Student: What is the target, and where does the binder sit on it?

Tutor: It is 6,7-dimethyl-8-ribityllumazine synthase, an enzyme of riboflavin biosynthesis, from the Patescibacteria group. The site spans a helix, nearby loops and adjoining strands. Nothing here is measured in a lab: both structures and outcomes are computed predictions.

Student: The target sequence is: MDHNTYLKLDGRGMRIAVVRARFNEEITKGLLDGALEVLRDAGIFDIEIVEVPGSFEIPIAAETLARRGGLDAVVCLGAVIKGATPHFHYISSSCSRGLTDVAVRHGLPISFGVITAENSTQARERSGSGEMNRGREAAAAALEMAAKVREIRGT

The starting minibinder, 64 residues long, is: SILEEFQGELFILYKELKKKKKEGMDPKKAKIFDETIDFVSLNFRSLSDKEMREYIKILKELLQ

Folding the sequences together gives this model.
């Protein structure tokens, strides 16, 4: 995917939800800021933000949003940091698999903006200002896939 | 629709203010800009016509 692809997308008329985990709040707030900037740069201001306790709870929130309908994509944001997050590997794997299942089951783009990091320094690098923010990347992927799904469906 | 017109005007102002903020903007005005955009996004579908006009006015005043 071209690094600048999201700068060319017109997101006007799209409805996007963001699911944000509160655990590791400093990190996930940075991810949210990055994601929102990308969405707003694409002309999207109708954004529903849903907070959940931690990354383990992201898939059920995404499933609930998908069942409700009316969304073009969901951006999921969380942080799983070794040593700071109990069951680090289990949560990372469970979240990723759960979100893939939701996306395929509902035909709904769901982008994975959950950081899996060895330490806090790595997490901060991926949630700060600039191009390394994984929330920006997740929002860009969601926009591109929302457009792609519409194209395939002919809508 | 009224929401489409609001989002369109909001987008125009957002782009202008973001440019101004990047070029150097009074920190108090930058804070108002950021908070207004966040509030509008959080409450987008629940804003009255009057509230929409008030937020557009606030954003326009930040460009002065």
């Amino acid at each position: 995917m071209d690094h600048n692809t999201y700068l060319k997308l017109d997101g006007r008329g799209m409805r996007i939800a963001v699911v944000r985990a509160r655990f590791n709040e400093e990190i996930t707030k940075g991810l949210l800021d990055g994601a929102l900037e990308v969405l707003r740069d694409a002309g999207i201001f109708d954004i529903e933000i849903v907070e959940v306790p931690g990354s383990f709870e992201i898939p059920i929130a995404a499933e609930t949003l998908a069942r409700r309908g009316g969304l073009d994509a969901v951006v999921c944001l969380g942080a799983v940091i070794k040593g700071a997050t109990p069951h680090f590997h289990y949560i990372s794997s469970s979240c990723s698999r759960g979100l893939t299942d939701v996306a395929v089951r509902h035909g709904l783009p769901i982008s994975f903006g959950v950081i899996t990091a060895e330490n806090s320094t790595q997490a901060r690098e991926r949630s700060g200002s600039g191009e390394m923010n994984r929330g920006r990347e997740a929002a860009a992927a969601a926009l591109e896939m929302a457009a792609k799904v519409r194209e395939i469906r002919g809508t | 629709s009224i929401l489409e017109e609001f989002q369109g005007e909001l987008f125009i102002l957002y782009k202008e203010l973001k440019k101004k903020k990047k070029e150097g903007m009074d920190p108090k005005k930058a804070k108002i800009f950021d908070e207004t955009i966040d509030f509008v996004s959080l409450n987008f579908r629940s804003l009255s016509d009057k509230e929409m006009r008030e937020y557009i006015k606030i954003l326009k005043e930040l460009l002065q």

How do they meet?

Tutor: Two binder helices surround the target's Phe45 with Leu10, Phe11, Tyr14, Ile37 and Phe44. Salt bridges join binder Lys18 to target Glu37 and Asp41, binder Asp38 to target Arg40, and binder Arg45 to target Asp46.

Student: Does E4D+Y14W make the binder stick better?

Tutor: Yes, predicted binding improves, making this the best design so far. Trp14, in the binder's first helix, keeps tyrosine's packing against target Arg40 and Phe45 and its hydrogen bond to Asp41, while the larger ring also reaches Glu37. Position 4 makes no lasting contact either way, so tryptophan is the likelier cause, though this pair cannot prove it.

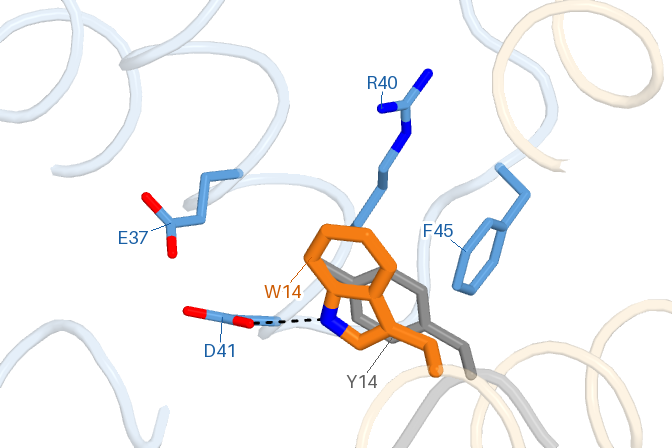
Y14W, with the old side chain gray, the new one orange, and target Glu37, Arg40, Asp41 and Phe45 blue. The close-ups each come from a single predicted structure, whose polar contacts are dashed; a bond that most other predictions lack is treated as absent in the text.

Student: Is R45F better, worse or the same as the best design so far?

Tutor: Far worse, by prediction. Arg45, in the binder's second helix, forms a salt bridge with target Asp46, which phenylalanine cannot do. That loss may be responsible, but the variant has no reliable bound structure to inspect.

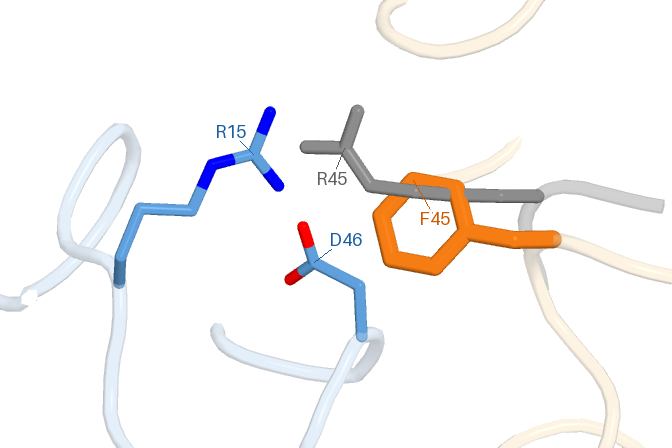
R45F beside target Arg15 and Asp46.

Student: L3K+F11R would impair recognition of the target. True?

Tutor: Not true; predicted recognition stays steady, and neither replacement is kept. Binder Arg11 gives up the ring's packing against target Arg12 and Phe45 but hydrogen-bonds to the backbone of target Leu9 and Asp41, perhaps an even trade. Position 3 stays out of the interface.

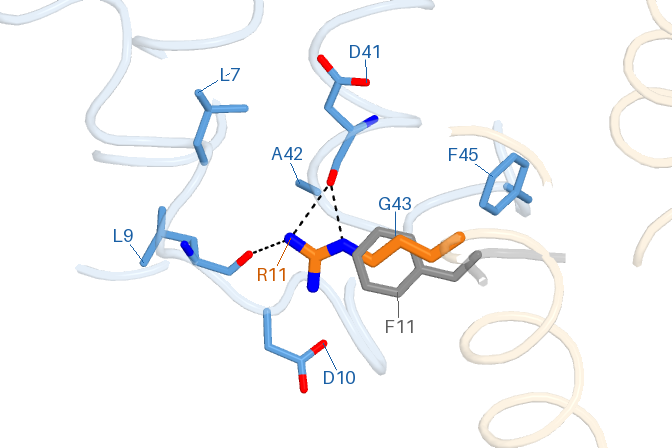
F11R among target Leu9, Asp41, Ala42, Gly43 and Phe45.

Student: Does L42F strengthen binding?

Tutor: Yes, it is predicted to, and it is carried forward. Leu42, in the binder's second helix, has no steady partner, whereas phenylalanine reaches target Leu36 and Ile49. The larger side chain probably buries more of this hydrophobic patch.

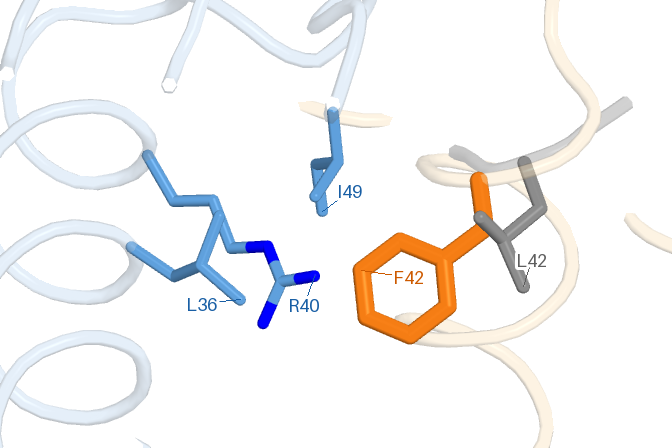
L42F near target Leu36, Arg40 and Ile49.

Student: Is the R45Y variant better, worse or the same?

Tutor: Worse in the prediction, so arginine stays. Tyrosine still lies against target Arg15 and Asp46, but a hydrogen bond replaces the salt bridge to Asp46. Together with R45F, this suggests that the positive charge is worth having, even close to the target's Arg15.

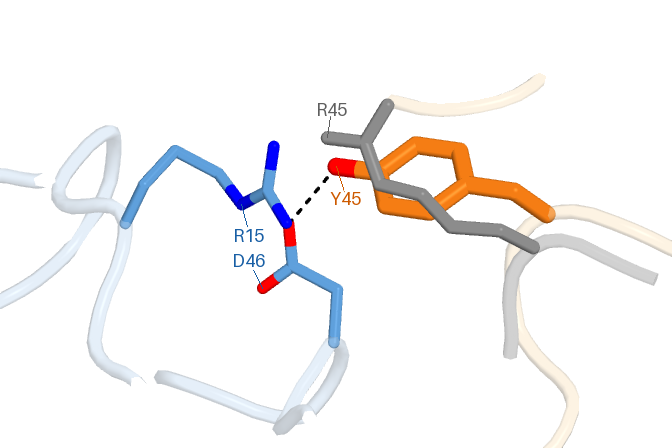
R45Y beside target Arg15 and Asp46.

Student: F11T+K18Q would impair recognition. True?

Tutor: Not true; computed recognition holds, though the pair is not adopted. Binder Thr11 only grazes target Gly43 and Phe45, and binder Gln18 loses the salt bridges to target Glu37 and Asp41. Either those contacts matter little, or new ones between binder Ser41 and target Ile47 compensate.

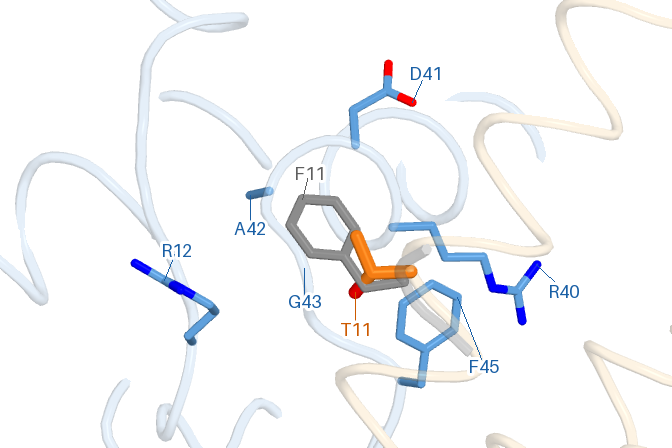
F11T with target Arg12, Asp41, Gly43 and Phe45.

Student: Does Q7M give a tighter hold?

Tutor: No, expected binding stays roughly where it is, and glutamine remains. Gln7, in the binder's first helix, hydrogen-bonds to the backbone of target Phe45 and Asp46. Methionine cannot, but it rests against Asp46, and binder Ser41 gains a backbone hydrogen bond with target Ile47, which may offset the loss.

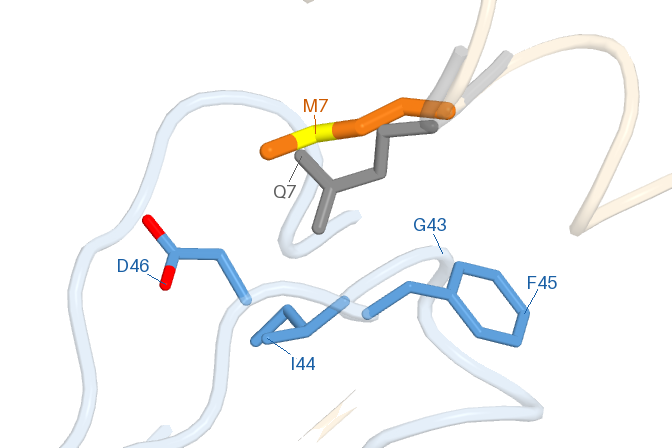
Q7M alongside target Gly43, Ile44, Phe45 and Asp46.

Student: How does F11E compare: better, worse or the same?

Tutor: Better, as modelled, and it joins the best design so far. Glutamate still touches target Gly43 and Phe45, and forms a salt bridge with Arg12, against which the ring merely rests. Charge pairing plausibly suits this loop better. The backbone bond between binder Ser41 and target Ile47 appears here too.

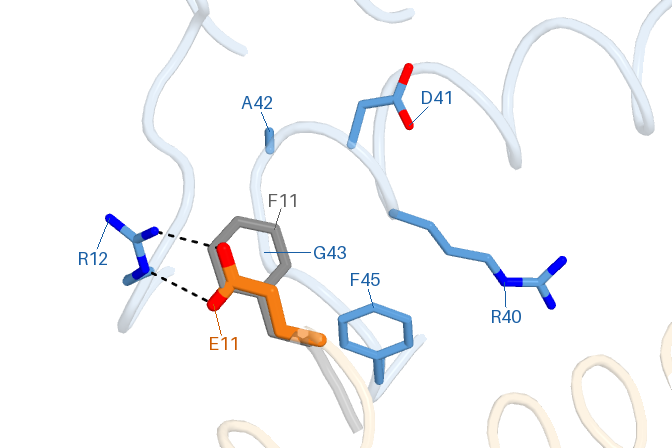
F11E with target Arg12, Gly43 and Phe45.

Student: M25L+S46K would impair recognition. True?

Tutor: Not true; recognition is predicted to improve, and both are kept. Neither binder position, 25 in the loop or 46 in the second helix, steadily touches the target before or after. Binder Ser41 gains packing against target Ile47, but the contacts do not really explain the improvement.

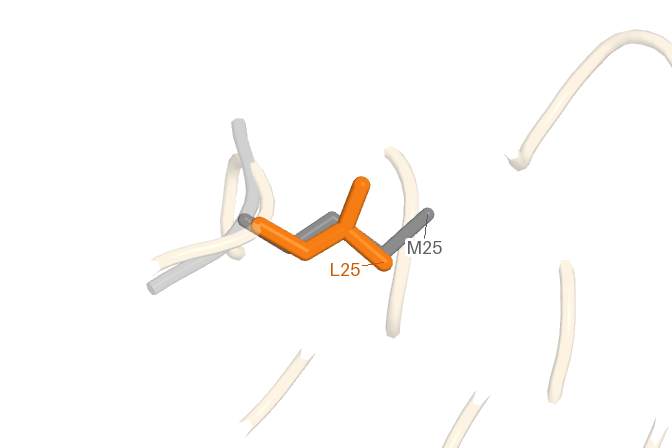
M25L, with no target residue near enough to draw.

Student: Does L10R+E11N make the binder stick better?

Tutor: No, predicted binding is far worse, and the binder cannot be placed with confidence. The pair removes the binder leucine lying against target Phe45 and the glutamate paired with target Arg12. Putting a charge in the hydrophobic cluster may be costly, but the two effects cannot be separated.

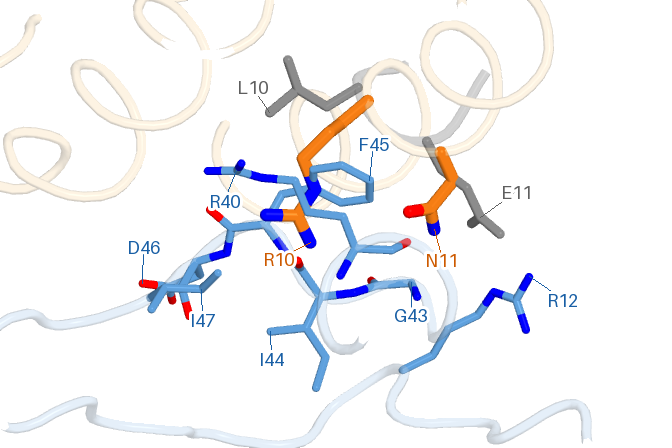
L10R+E11N laid onto the earlier design's pose, near target Arg12, Gly43 and Phe45.

Student: Is D38K better, worse or the same?

Tutor: Worse, according to the prediction. From the binder's second helix, lysine pairs with target Asp33 and touches Leu36, but aspartate's salt bridge to target Arg40 goes, as do hydrogen bonds to that arginine from binder Ile37 and Ser41. This network seems worth more than the new pairing.

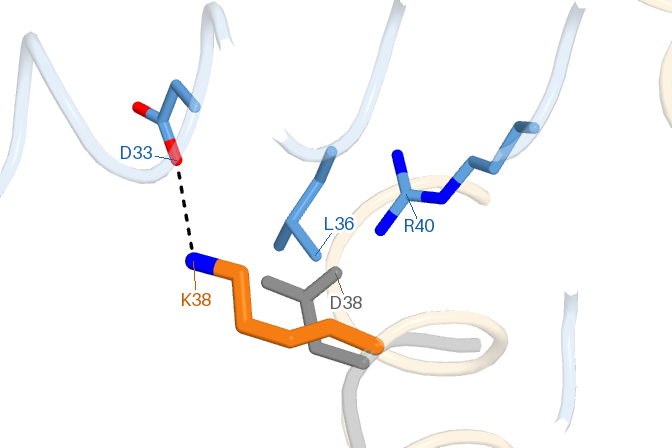
D38K among target Asp33, Leu36 and Arg40.

Student: I37E+F44M would impair recognition. True?

Tutor: True, predicted recognition suffers greatly, and no dependable bound arrangement emerges. In the best design so far, binder Ile37 covers target Phe45 and binder Phe44 lies against target Asp46. A carboxylate probably suits the aromatic neighbour poorly, although methionine may share the blame.

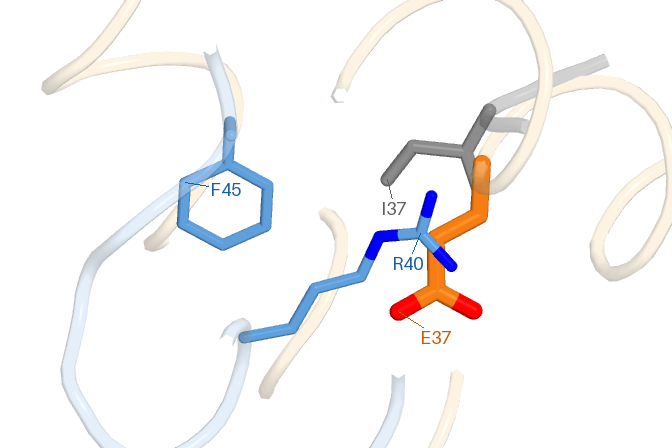
I37E overlaid on the earlier design's pose, with target Arg40 and Phe45.

Student: Does E11Y+F44Y improve binding?

Tutor: No, it makes modelled binding worse. Binder Tyr11 contacts target Gly43 and Phe45 but has no salt bridge to Arg12, while binder Tyr44 adds contact with target Phe45. Extra packing apparently fails to repay the lost charge pair, though neither replacement is tested alone.

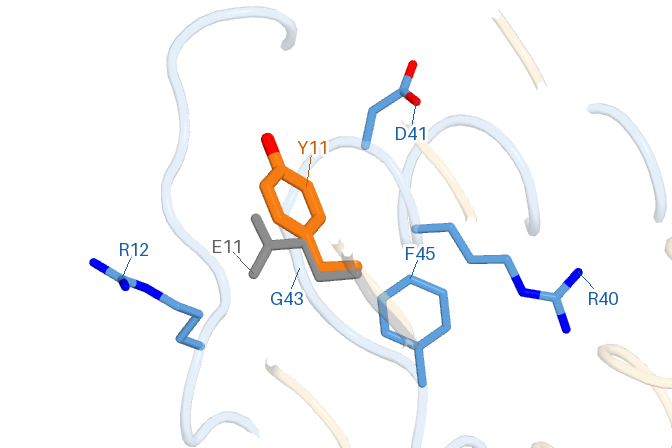
E11Y near target Arg12, Gly43 and Phe45.

Student: Is going back with W14Y better, worse or the same?

Tutor: Far worse, as computed. Tyrosine retains contact with target Arg40, Asp41 and Phe45 but loses Glu37, and binder Gln7 shifts its hydrogen bonding from the backbone of target Phase45 and Asp46 to Gly43. This variant isolates position 14, where tryptophan's broader ring may help seat the whole helix.

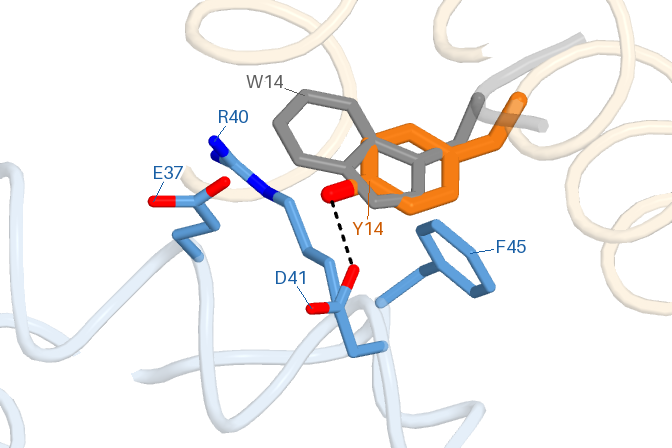
W14Y with target Glu37, Arg40, Asp41 and Phe45.

Student: E11K+F42L would impair recognition. True?

Tutor: True, and the predicted loss is large. Binder Phe42 by now contacts target Leu32, Leu36, Ile47 and Ile49, and leucine holds none of them. Lysine meanwhile removes the salt bridge to target Arg12. Either replacement, or both, could account for the drop.

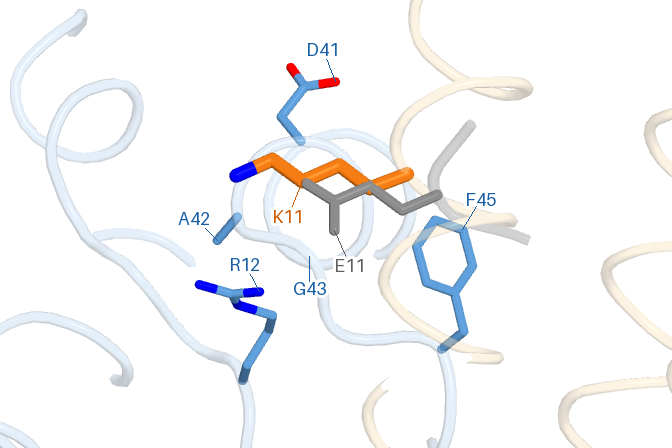
E11K beside target Arg12, Gly43 and Phe45.

Student: Does F42V make the binder hold on better?

Tutor: No, binding is expected to be far worse. Valine only brushes target Ile47 and Ile49, and binder Ser41 loses its contacts with Ile47. Being hydrophobic seems insufficient here: the side chain also needs the reach to cover the patch.

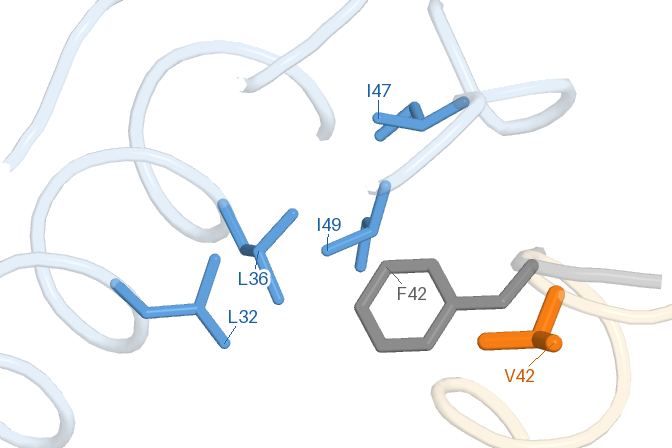
F42V facing target Leu32, Leu36, Ile47 and Ile49.

Student: Is Q7F+I37Y better, worse or the same?

Tutor: Much worse, in the prediction. Both new rings touch target Phe45, but binder Gln7's hydrogen bonds to the target backbone and binder Ile37's backbone bond to target Arg40 disappear. Binder Ser41 also lets go of target Ile47. Bulk may be displacing well-placed polar contacts, with each replacement's share unknown.

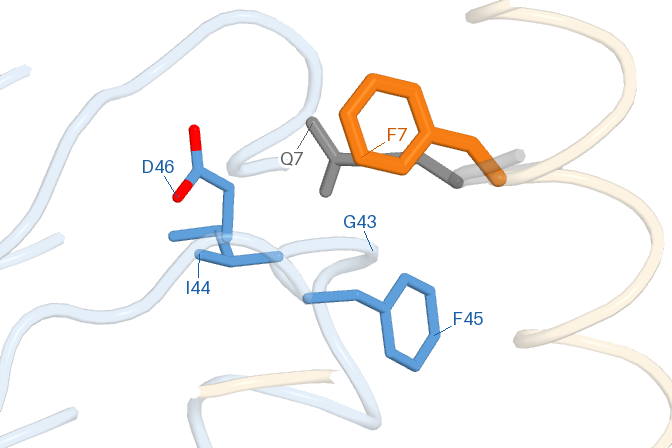
Q7F alongside target Gly43, Ile44, Phe45 and Asp46.

Student: F42L+F44W would impair recognition. True?

Tutor: True, computed recognition falls sharply. Within the target's hydrophobic patch, binder Leu42 keeps only Ile49. Binder Trp44 lies against target Phe45 and Asp46, whose backbone loses its bonds to binder Gln7. The result fits the other variants that shrink position 42, though tryptophan may also contribute.

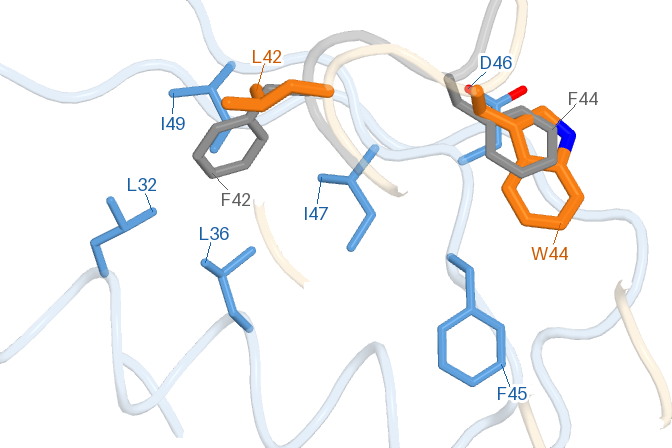
F42L+F44W with target Leu32, Leu36, Phe45, Asp46, Ile47 and Ile49.

Student: Does W14N+S41Q strengthen binding?

Tutor: No, predicted binding is far worse, with no trustworthy placement on the target. Asparagine lacks tryptophan's broad surface, and glutamine may be too long for the spot where binder Ser41 hydrogen-bonds to target Arg40 and the backbone of Phe45 and Ile47. The pair leaves serine's own importance uncertain.

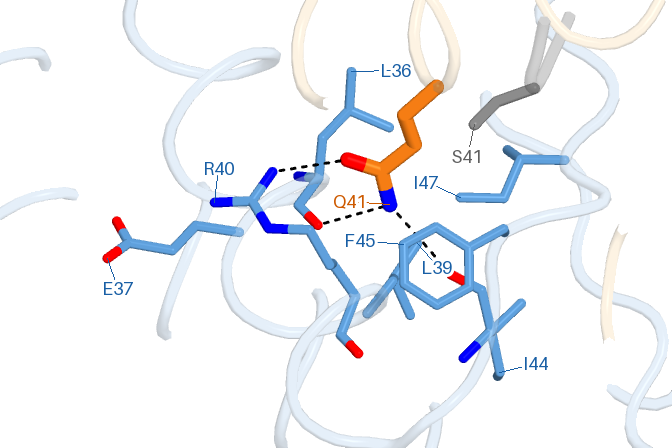
S41Q laid onto the earlier design's pose, near target Arg40, Phe45 and Ile47.

Student: Which design is best overall?

Tutor: The one carrying E4D+F11E+Y14W+M25L+L42F+S46K. It is predicted to bind far better than the start, with a confidently modelled interface. Its sequence is: SILDEFQGELEILWKELKKKKKEGLDPKKAKIFDETIDFVSFNFRKLSDKEMREYIKILKELLQ

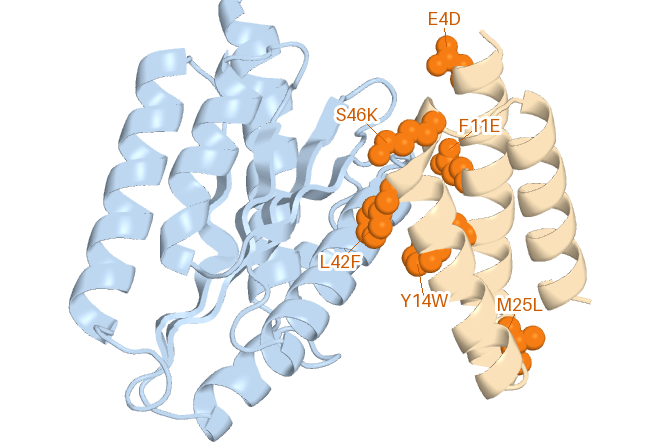
The final complex, with the target pale blue, the binder pale orange and side chains that differ from the start as orange spheres.

Student: So what does this target want from a binder?

Tutor: The predictions favor large aromatic side chains at two binder positions: tryptophan at 14, spanning target Glu37, Arg40 and Phe45, and phenylalanine at 42, covering target Leu32, Leu36, Ile47 and Ile49. They also favor matched charges: binder Glu11 with target Arg12, binder Asp38 with target Arg40, and binder Arg45 with target Asp46. Single replacements support each of these choices.

Less certainly, since the evidence comes from pairs, they favor keeping the binder's hydrophobic Leu10 and Ile37 around target Phe45, its Phe44 against target Asp46, and its small, polar Ser41 by the target backbone. Binder position 7 accepts glutamine or methionine. The predictions argue against shrinking binder positions 14 or 42, reversing the charge at 38, exchanging arginine at 45 for an aromatic ring and, probably, putting a charge at 10 or 37.